# Side-chain requirements of a minibinder against a Rhodospirillales chemotaxis protein

A protein surface that mixes nonpolar side chains with charges and exposed backbone poses a difficult chemical problem: a binder must cover the former without stripping water from polar groups that it cannot satisfy. The site examined here, on a chemotaxis protein from Rhodospirillales, is such a surface, built mostly of strands and loops. The binder has 72 residues. All structures and binding outcomes described here are predicted, not measured.

Target sequence (possibly one domain of the protein): MSPQPTPASSPPHRCVVFSVAAQALALPVEAVRRFLPLPRLDRLPTAPQPIEGVFRYQGEIVPVLRLGMLLDLPTAPAGLYTPLILITWQGRPTALLVDRVHGDVAVAPDERVPSEPGLSFNGCAMGGFPDRVTGRGGTVTLLDPRRLLSEAESRLLDAFHAAEERRLAQWQEAAP

Starting binder: SKEKILEYLKNLISEGNTNSIFKISKEEAFEILEEVYGKELSELTVEEMLRFVYPYFPEEEVKKFEEFIKKQ

Predicted complex (target, then binder):
């Protein structure tokens, strides 16, 4: 969509605003593929806590991650209308469970403010901007989409995906 | 009736104001609903319809839909 800003990473022109654990957060619009309603999820008995479950979408198995756990925020059970934000993580579809989507806004470079001291969101925060969307006031924290998962979490997703591929291959070999 | 609720949803998707630049065609919305829930539109529950609306539409539009549902 929009070109990347200059080196030193000016903020993206548009950001999706959403809430997790009463925090107003945002992602650049380029990081978001779309919103999905929460489907019935298949839970895996051995899945780590950030993984809420999986669902099938457009021919792929999509893991659902609790964004609050990734950001080291208090967690609550998914609500009746809890949405998913669909992203791509290292070439694979990944769904982020958030509390609410508020829409998107254009953010001018001169609106950007530094990250709040003491609110790192597990190292994902890359500044913020005034909240014009949620009605709560204060500051929306812009998250770095490249830092949403740790290397350990990314390896867990890789292992999960590899196991699903092996399961599918076994079914194909068993079927005449 | 659920048929009237589904018709409201179809009109909302076709005519309503969305929350964001992630505008969605009627065809895309219906494909998402059928694929995510694994059923035809006529078989969707009211809950499933509301779950779709919540991320795409402003709170005022969602409230109007909820009020319409209560009257059915």
């Amino acid at each position: 969509m929009s070109p990347q800003p200059t080196p030193a990473s000016s903020p993206p022109h548009r950001c999706v605003v959403f809430s997790v654990a009463a925090q107003a957060l945002a992602l650049p619009v380029e990081a978001v593929r779309r919103f999905l309603p929460l489907p019935r999820l298949d839970r895996l008995p051995t899945a780590p806590q950030p993984i809420e479950g999986v669902f099938r979408y457009q021919g792929e198995i999509v893991p659902v991650l609790r964004l609050g756990m990734l950001l080291d925020l208090p967690t609550a059970p998914a609500g009746l209308y809890t949405p998913l934000i669909l992203i791509t993580w290292q070439g694979r579809p990944t769904a982020l469970l958030v509390d609410r989507v508020h829409g998107d806004v254009a953010v001018a470079p001169d609106e950007r403010v530094p990250s709040e001291p003491g609110l790192s969101f597990n190292g994902c925060a890359m500044g913020g901007f005034p909240d014009r969307v949620t009605g709560r006031g204060g500051t929306v924290t812009l998250l770095d989409p490249r830092r949403l998962l740790s290397e350990a979490e990314s390896r867990l997703l890789d292992a999960f995906h590899a196991a699903e591929e092996r399961r599918l291959a076994q079914w194909q070999e068993a079927a005449p | 009736s659920k048929e009237k609720i589904l018709e409201y949803l179809k009109n909302l998707i076709s005519e309503g104001n969305t929350n964001s630049i992630f505008k969605i065609s009627k065809e895309e919305a219906f494909e998402i609903l059928e694929e995510v829930y694994g059923k035809e539109l006529s078989e969707l529950t009211v809950e499933e319809m509301l779950r779709f609306v919540y991320p795409y539409f402003p709170e005022e539009e969602v409230k109007k839909f909820e009020e319409f549902i209560k009257k059915q």

Each step makes replacements in the baseline, the best design so far, and is judged against it.

## Step 1: N19L + Y56M

Binder Asn19 lies in a loop and grazes target Asp104, while Tyr56, in the binder's third helix, rests against target Phe35 and hydrogen-bonds to its backbone. Replacing both gives a predicted loss, and the baseline stands. Leu19 only brushes target Val101, Met56 finds no stable partner, and binder Ile21 loses its backbone hydrogen bond to Asp104. The missing tyrosine hydroxyl is one plausible cause.

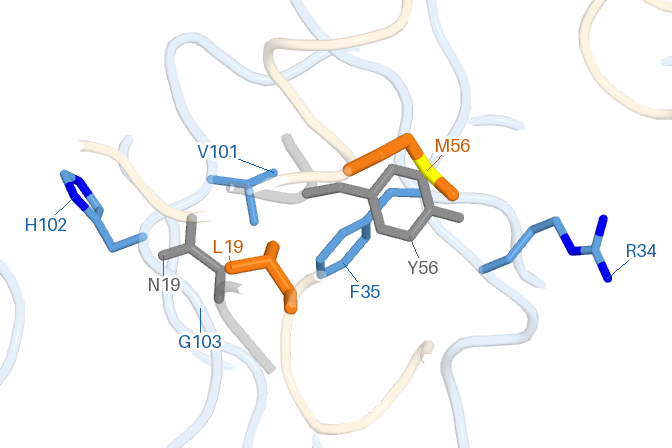
Y56M and N19L, with old side chains in gray, new ones in orange, and target residues including Phe35 and Val101 in blue. Only one of the repeated predictions is pictured each time, with dashes for its possible hydrogen bonds; the text follows the consensus of the predictions, so the two can differ.

## Step 2: Y37R + L50F

In the binder's second helix, Tyr37 lies against target Pro37 and hydrogen-bonds to the backbone of target Leu38; in the third, Leu50 contacts target Tyr81. Computed binding goes down sharply, and the pair is discarded. The binder can no longer be placed reliably on the target, so there are no new contacts from which to read a cause.

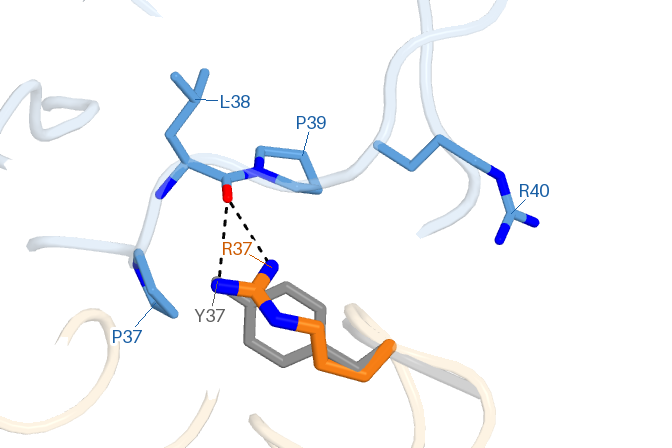
Y37R beside target Pro37, Leu38, Pro39 and Arg40.

## Step 3: Y54M + E59D

Binder Tyr54, in the third helix, touches target Tyr81, and Glu59, in the fourth, forms a salt bridge with target Arg100. The modelled interface deteriorates, leaving the baseline unchanged. Met54 still meets Tyr81 and adds a backbone hydrogen bond to Arg100, and Asp59 keeps the salt bridge. However, binder Glu47 and Pro55 part from target Leu80 and Phe35 respectively, which suggests that the third helix sits less well.

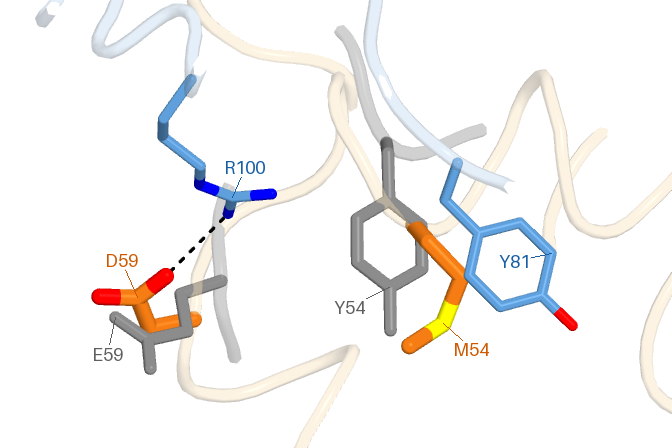
Y54M and E59D with target Tyr81 and Arg100.

## Step 4: S20E + L50F

The binder's loop residue Ser20 scarcely reaches target Asp104, and its Leu50 leans on target Tyr81. The variant is predicted to bind more weakly and is set aside. Phe50 retains the Tyr81 contact, but Glu20 has no lasting partner and binder Ile21 loses its hydrogen bond to Asp104, perhaps through repulsion between the carboxylates. Since Phe50 permits a defined pose here, Y37R is the likelier source of the disruption in step 2.

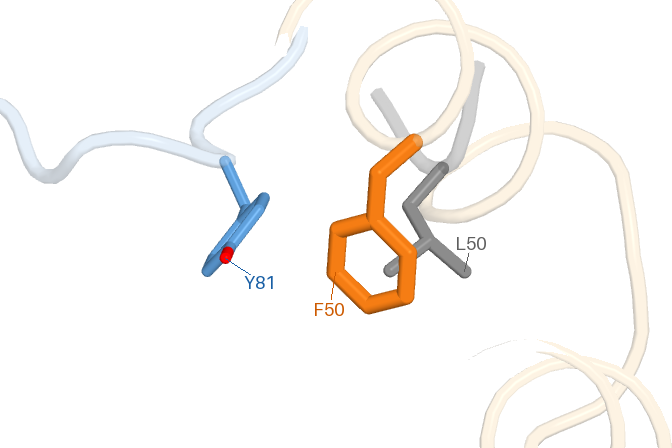
L50F next to target Tyr81.

## Step 5: L50S + P55A

Both positions lie in the binder's third helix, Leu50 against target Tyr81 and Pro55 against target Phe35, Pro83 and Val101. The result is a large predicted gain, and this design becomes the baseline. Ser50 still contacts Tyr81, Ala55 lightly touches the proline's former partners along with target Leu36 and Pro37, and binder Ile32 now reaches Pro37. Alanine is smaller than proline and restores a backbone NH, which may let the helix settle better, although this step does not separate the two replacements.

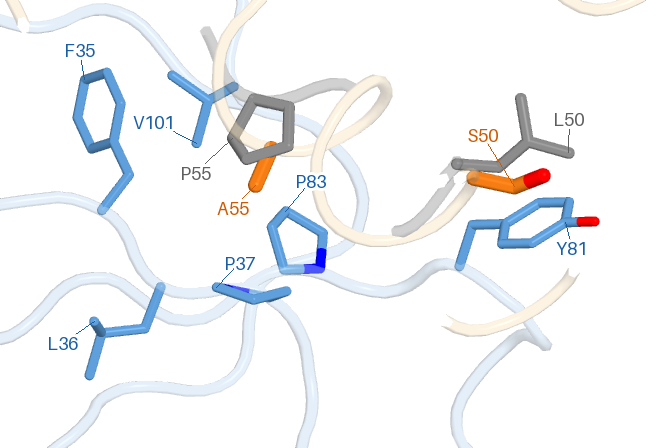
P55A and L50S among target Phe35, Pro37, Tyr81, Pro83 and Val101.

## Step 6: Y54E + E59Q

In the new baseline, binder Tyr54 fits against target Tyr81, Pro83 and Arg100 and hydrogen-bonds to the backbone of target Asp99, while binder Glu59 pairs with Arg100. The replacements are predicted to be damaging and are not kept. Glu54 touches only Tyr81, and Gln59 contacts Arg100 without a salt bridge. Losing either the ring's reach or the charge pair could account for this.

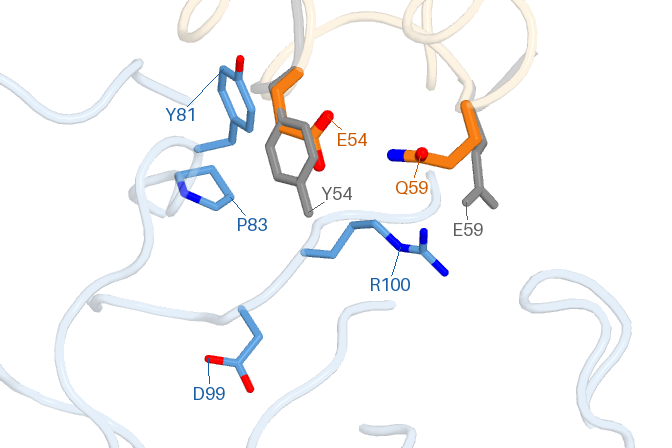
Y54E and E59Q with target Tyr81, Pro83, Asp99 and Arg100.

## Step 7: I21P + S50L

Binder Ile21, in a loop, contacts target Arg14, Val29 and Asp104, with a backbone hydrogen bond to the last; binder Ser50 touches target Tyr81. Computed binding goes up, and both replacements are carried forward. Pro21 gives up Arg14 and the hydrogen bond but adds target Val16 and Phe35, while the restored Leu50 rests on Tyr81. Proline may stiffen the loop against this nonpolar patch, and leucine may cover the tyrosine better. Ser50 is evidently not needed to improve on the starting design.

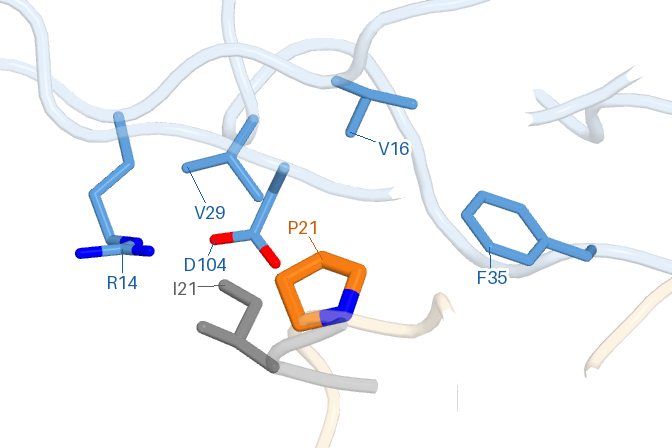
I21P with target Arg14, Val16, Val29, Phe35 and Asp104.

## Step 8: E35D + E40K

Glu35, in the binder's second helix, lies along target Tyr57 and Gln58 and hydrogen-bonds to the Gln58 backbone. Binder Glu40, in a loop, has no regular partner. A predicted loss follows, so the baseline is retained. Asp35 keeps only Tyr57, and Lys40 stays out of the interface. Aspartate preserves the charge but, being one methylene shorter, probably cannot reach Gln58.

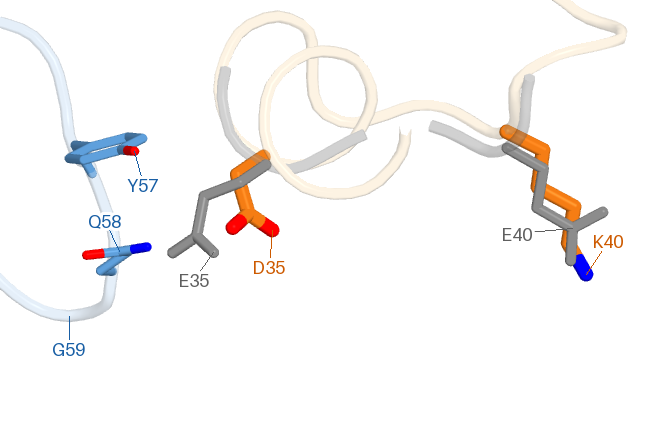
E35D and E40K with target Tyr57, Gln58 and Gly59.

## Step 9: G16A + S25T

Neither Gly16 nor Ser25, both in binder loop positions, engages the target persistently. The modelled interface deteriorates, and the pair is dropped. The new side chains also lack partners, yet binder Phe22 loses target Val29, and binder Tyr54 loses target Pro83 and Asp99. Local contacts do not explain this; altered loop geometry is one possibility.

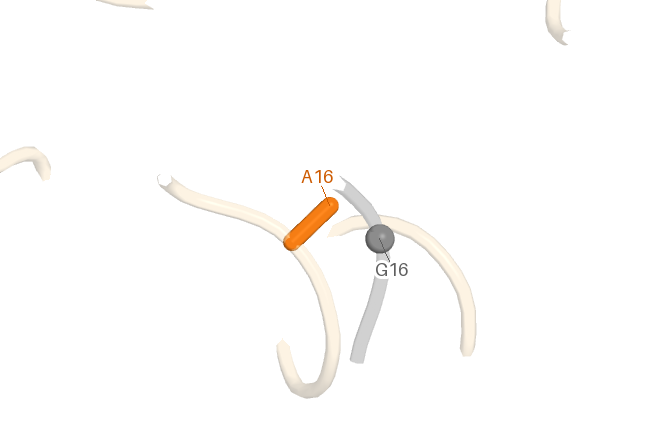
G16A, with no target residue near enough to be drawn.

## Step 10: Y54Q + Y56L

Binder Tyr54 spans target Tyr81, Pro83, Asp99 and Arg100, and binder Tyr56 both touches and hydrogen-bonds to target Phe35. Without these tyrosines the design is predicted to bind far more weakly, and it is rejected. Gln54 holds no stable contact, while Leu56 meets target Phe35 and Pro37 without the hydrogen bond. Binder Asn19 also detaches from the target. Tyrosine probably suits these positions because it combines a broad ring with a hydroxyl for exposed backbone.

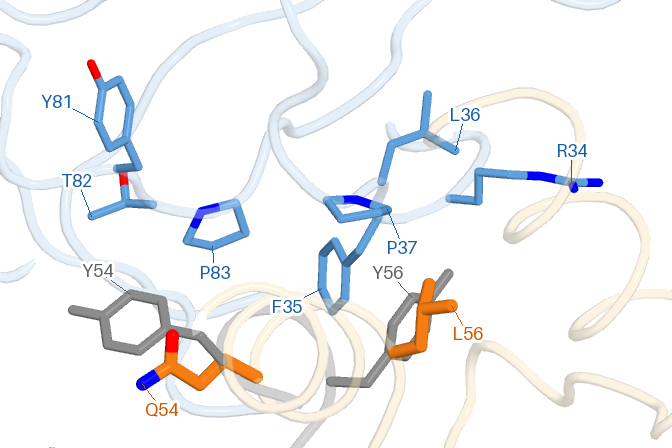
Y54Q and Y56L near target Phe35, Pro37, Tyr81 and Pro83.

## Step 11: F22I + E35D

The binder's loop residue Phe22 covers target Val29 and the stretch from Val32 to Phe35, and binder Glu35 engages target Tyr57 and Gln58. Computed binding goes down, and the baseline holds. Ile22 reaches only target Arg33, and Asp35 again loses Gln58. Each replacement keeps the general chemistry of its predecessor, so size and shape appear to matter.

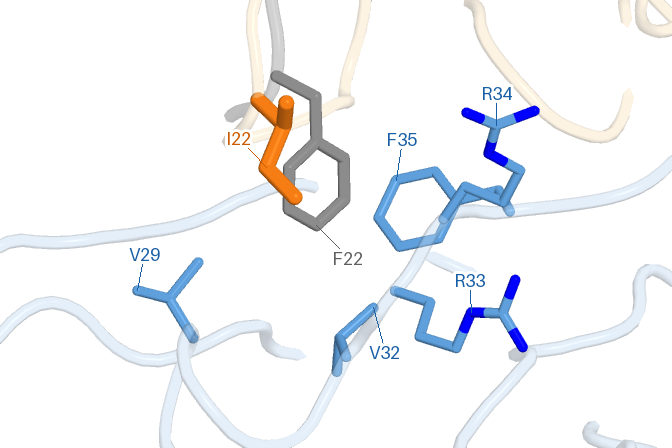
F22I against target Val29, Val32, Arg33, Arg34 and Phe35.

## Step 12: E35K + E47K

This step reverses the charges of binder Glu35, the partner of target Tyr57 and Gln58, and binder Glu47, which skims target Tyr81 from the third helix. The combination is predicted to be damaging and is not adopted. Lys47 sits more fully on Tyr81, but Lys35 loses Gln58 and hardly touches Tyr57. As with aspartate, the lost hydrogen bond may contribute.

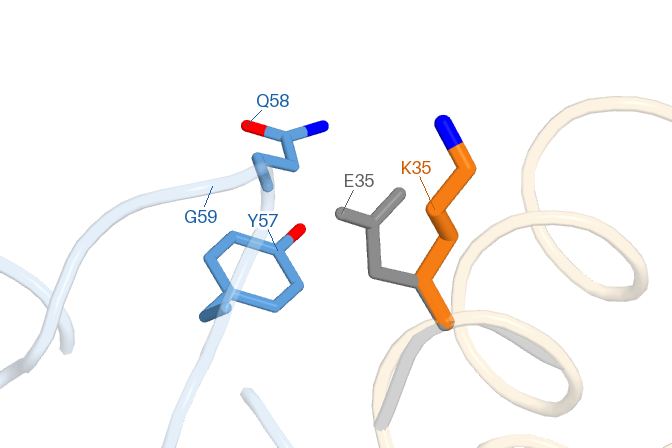
E35K beside target Tyr57, Gln58 and Gly59.

## Step 13: R51G + F57N

From the binder's third helix, Arg51 hydrogen-bonds to the backbones of target Leu38 and Leu80 and lies against Leu38 and Tyr81. Binder Phe57, in the following loop, bonds through its own backbone to target Arg100. The predicted loss is large, and the baseline stays. Gly51 only grazes target Pro37 and Tyr81, and Asn57 makes marginal contact with target Arg100 and Val101. Glycine removes a bridge between two target segments and may also loosen the helix.

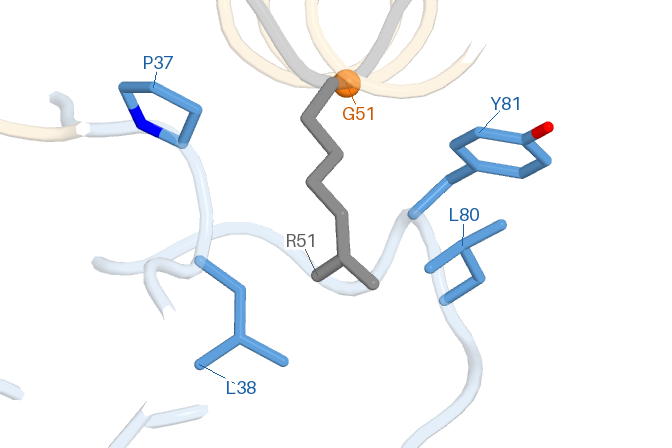
R51G with target Pro37, Leu38, Leu80 and Tyr81.

## Step 14: F57D + E59Q

Binder Phe57 makes its backbone hydrogen bond to target Arg100, which binder Glu59 now only brushes. The modelled interface deteriorates markedly, and neither replacement is kept. Gln59 rests on Arg100, but Asp57 has no consistent contact despite its complementary charge, and binder Asn19 comes away from the target. The same detachment accompanies Asn57 in step 13, suggesting that the phenyl ring helps organize the binder's loops.

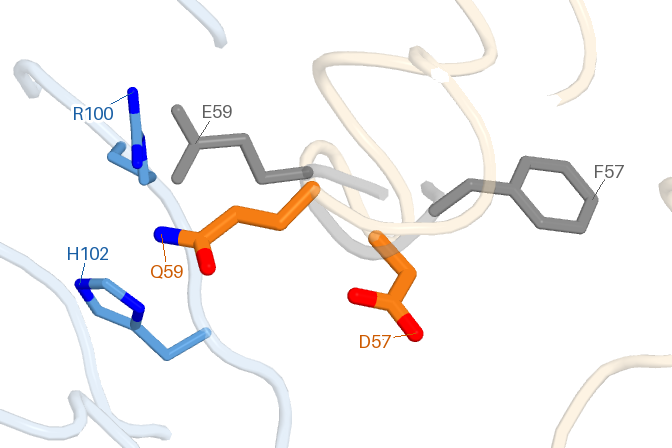
E59Q and F57D near target Arg100 and His102.

## Step 15: N19D + P58G

Binder Asn19 hydrogen-bonds to the backbone of target Val101 and lies against target His102 and Gly103, while the binder's loop residue Pro58 just reaches target Arg100. Computed binding falls steeply, so the variant is discarded. Neither new residue keeps a stable contact, and binder Pro21 leaves target Val16 and Val29. Aspartate lacks asparagine's side-chain hydrogen-bond donor and glycine adds flexibility; either could unseat the loops.

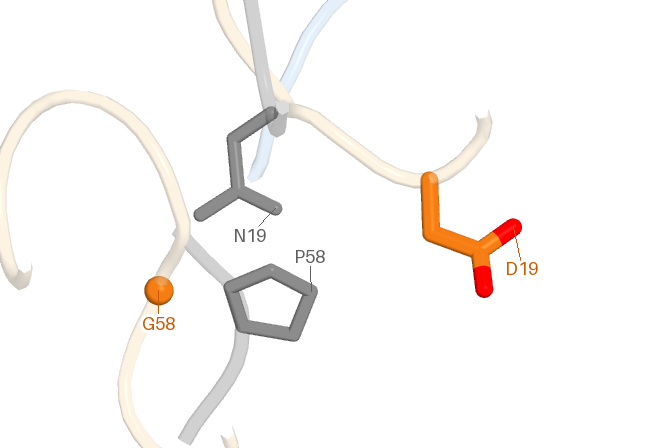
N19D and P58G, with the old binder laid onto the new pose and no target residue close enough to be drawn.

## Step 16: F52W + P58Q

Phe52, in the binder's third helix, rests on target Pro37, and binder Pro58 lies at the fringe of target Arg100. The variant is predicted to bind more weakly and does not displace the baseline. Trp52 keeps Pro37 and binder Gln58 gains a hydrogen bond to the backbone of target His102, but binder Asn19, Val36 and Tyr54 each lose an interaction. A bulkier ring or a freer loop may shift these residues.

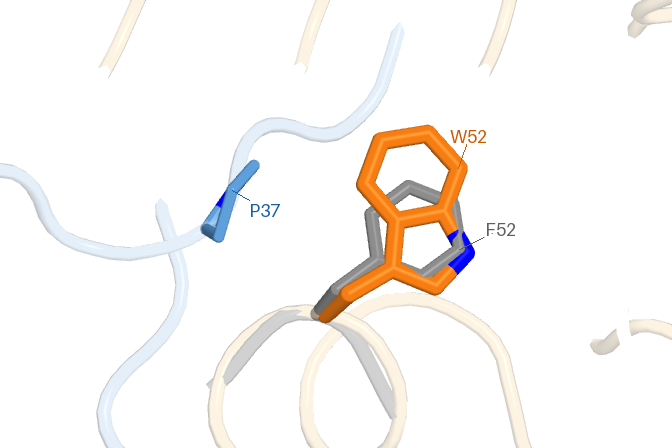
F52W against target Pro37.

## The resulting design

The best design overall is that of step 7. It differs from the start by I21P + P55A, has a confidently modelled interface, and is predicted to bind much more tightly.

Final binder: SKEKILEYLKNLISEGNTNSPFKISKEEAFEILEEVYGKELSELTVEEMLRFVYAYFPEEEVKKFEEFIKKQ

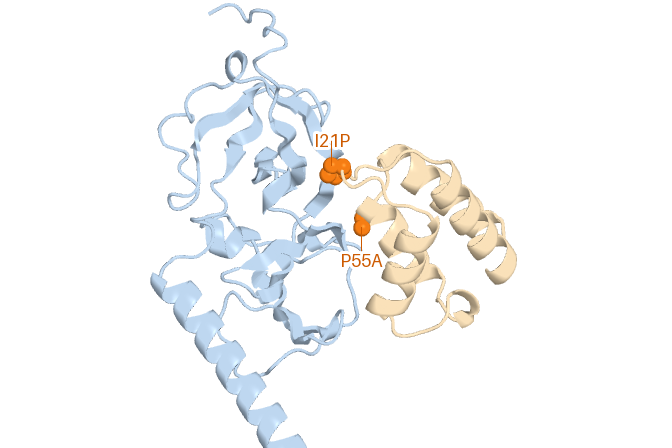
The final complex, with the target in pale blue, the binder in pale orange, and the side chains introduced by I21P and P55A as orange spheres.

## What the target asks of a binder

Because the replacements come in pairs, preferences at single positions remain inferences. The predictions favor nonpolar packing flanked by hydrogen bonds to the target's backbone. In the binder's loop, Pro21 and aromatic Phe22 cover the patch around target Val29 and Phe35, while the neutral amide of Asn19 suits the backbone at target Val101. In the second helix, binder Glu35 has the length to reach target Gln58, and binder Tyr37 offers a ring to target Pro37 and a hydrogen bond to target Leu38.

In the binder's third helix, the favored arrangement is leucine at 50 against target Tyr81, arginine at 51 to bridge backbone groups, phenylalanine at 52, and tyrosines at 54 and 56 on either side of a small alanine at 55. Binder Gly16, Phe57 and Pro58 appear worth keeping, possibly for loop shape.

The predictions disfavor removing the interface's aromatic rings, shortening binder Glu35 or reversing its charge, and placing acids at binder positions 19, 20, 54 or 57, glycine at 51 or 58, or bulkier side chains at 50 or 52.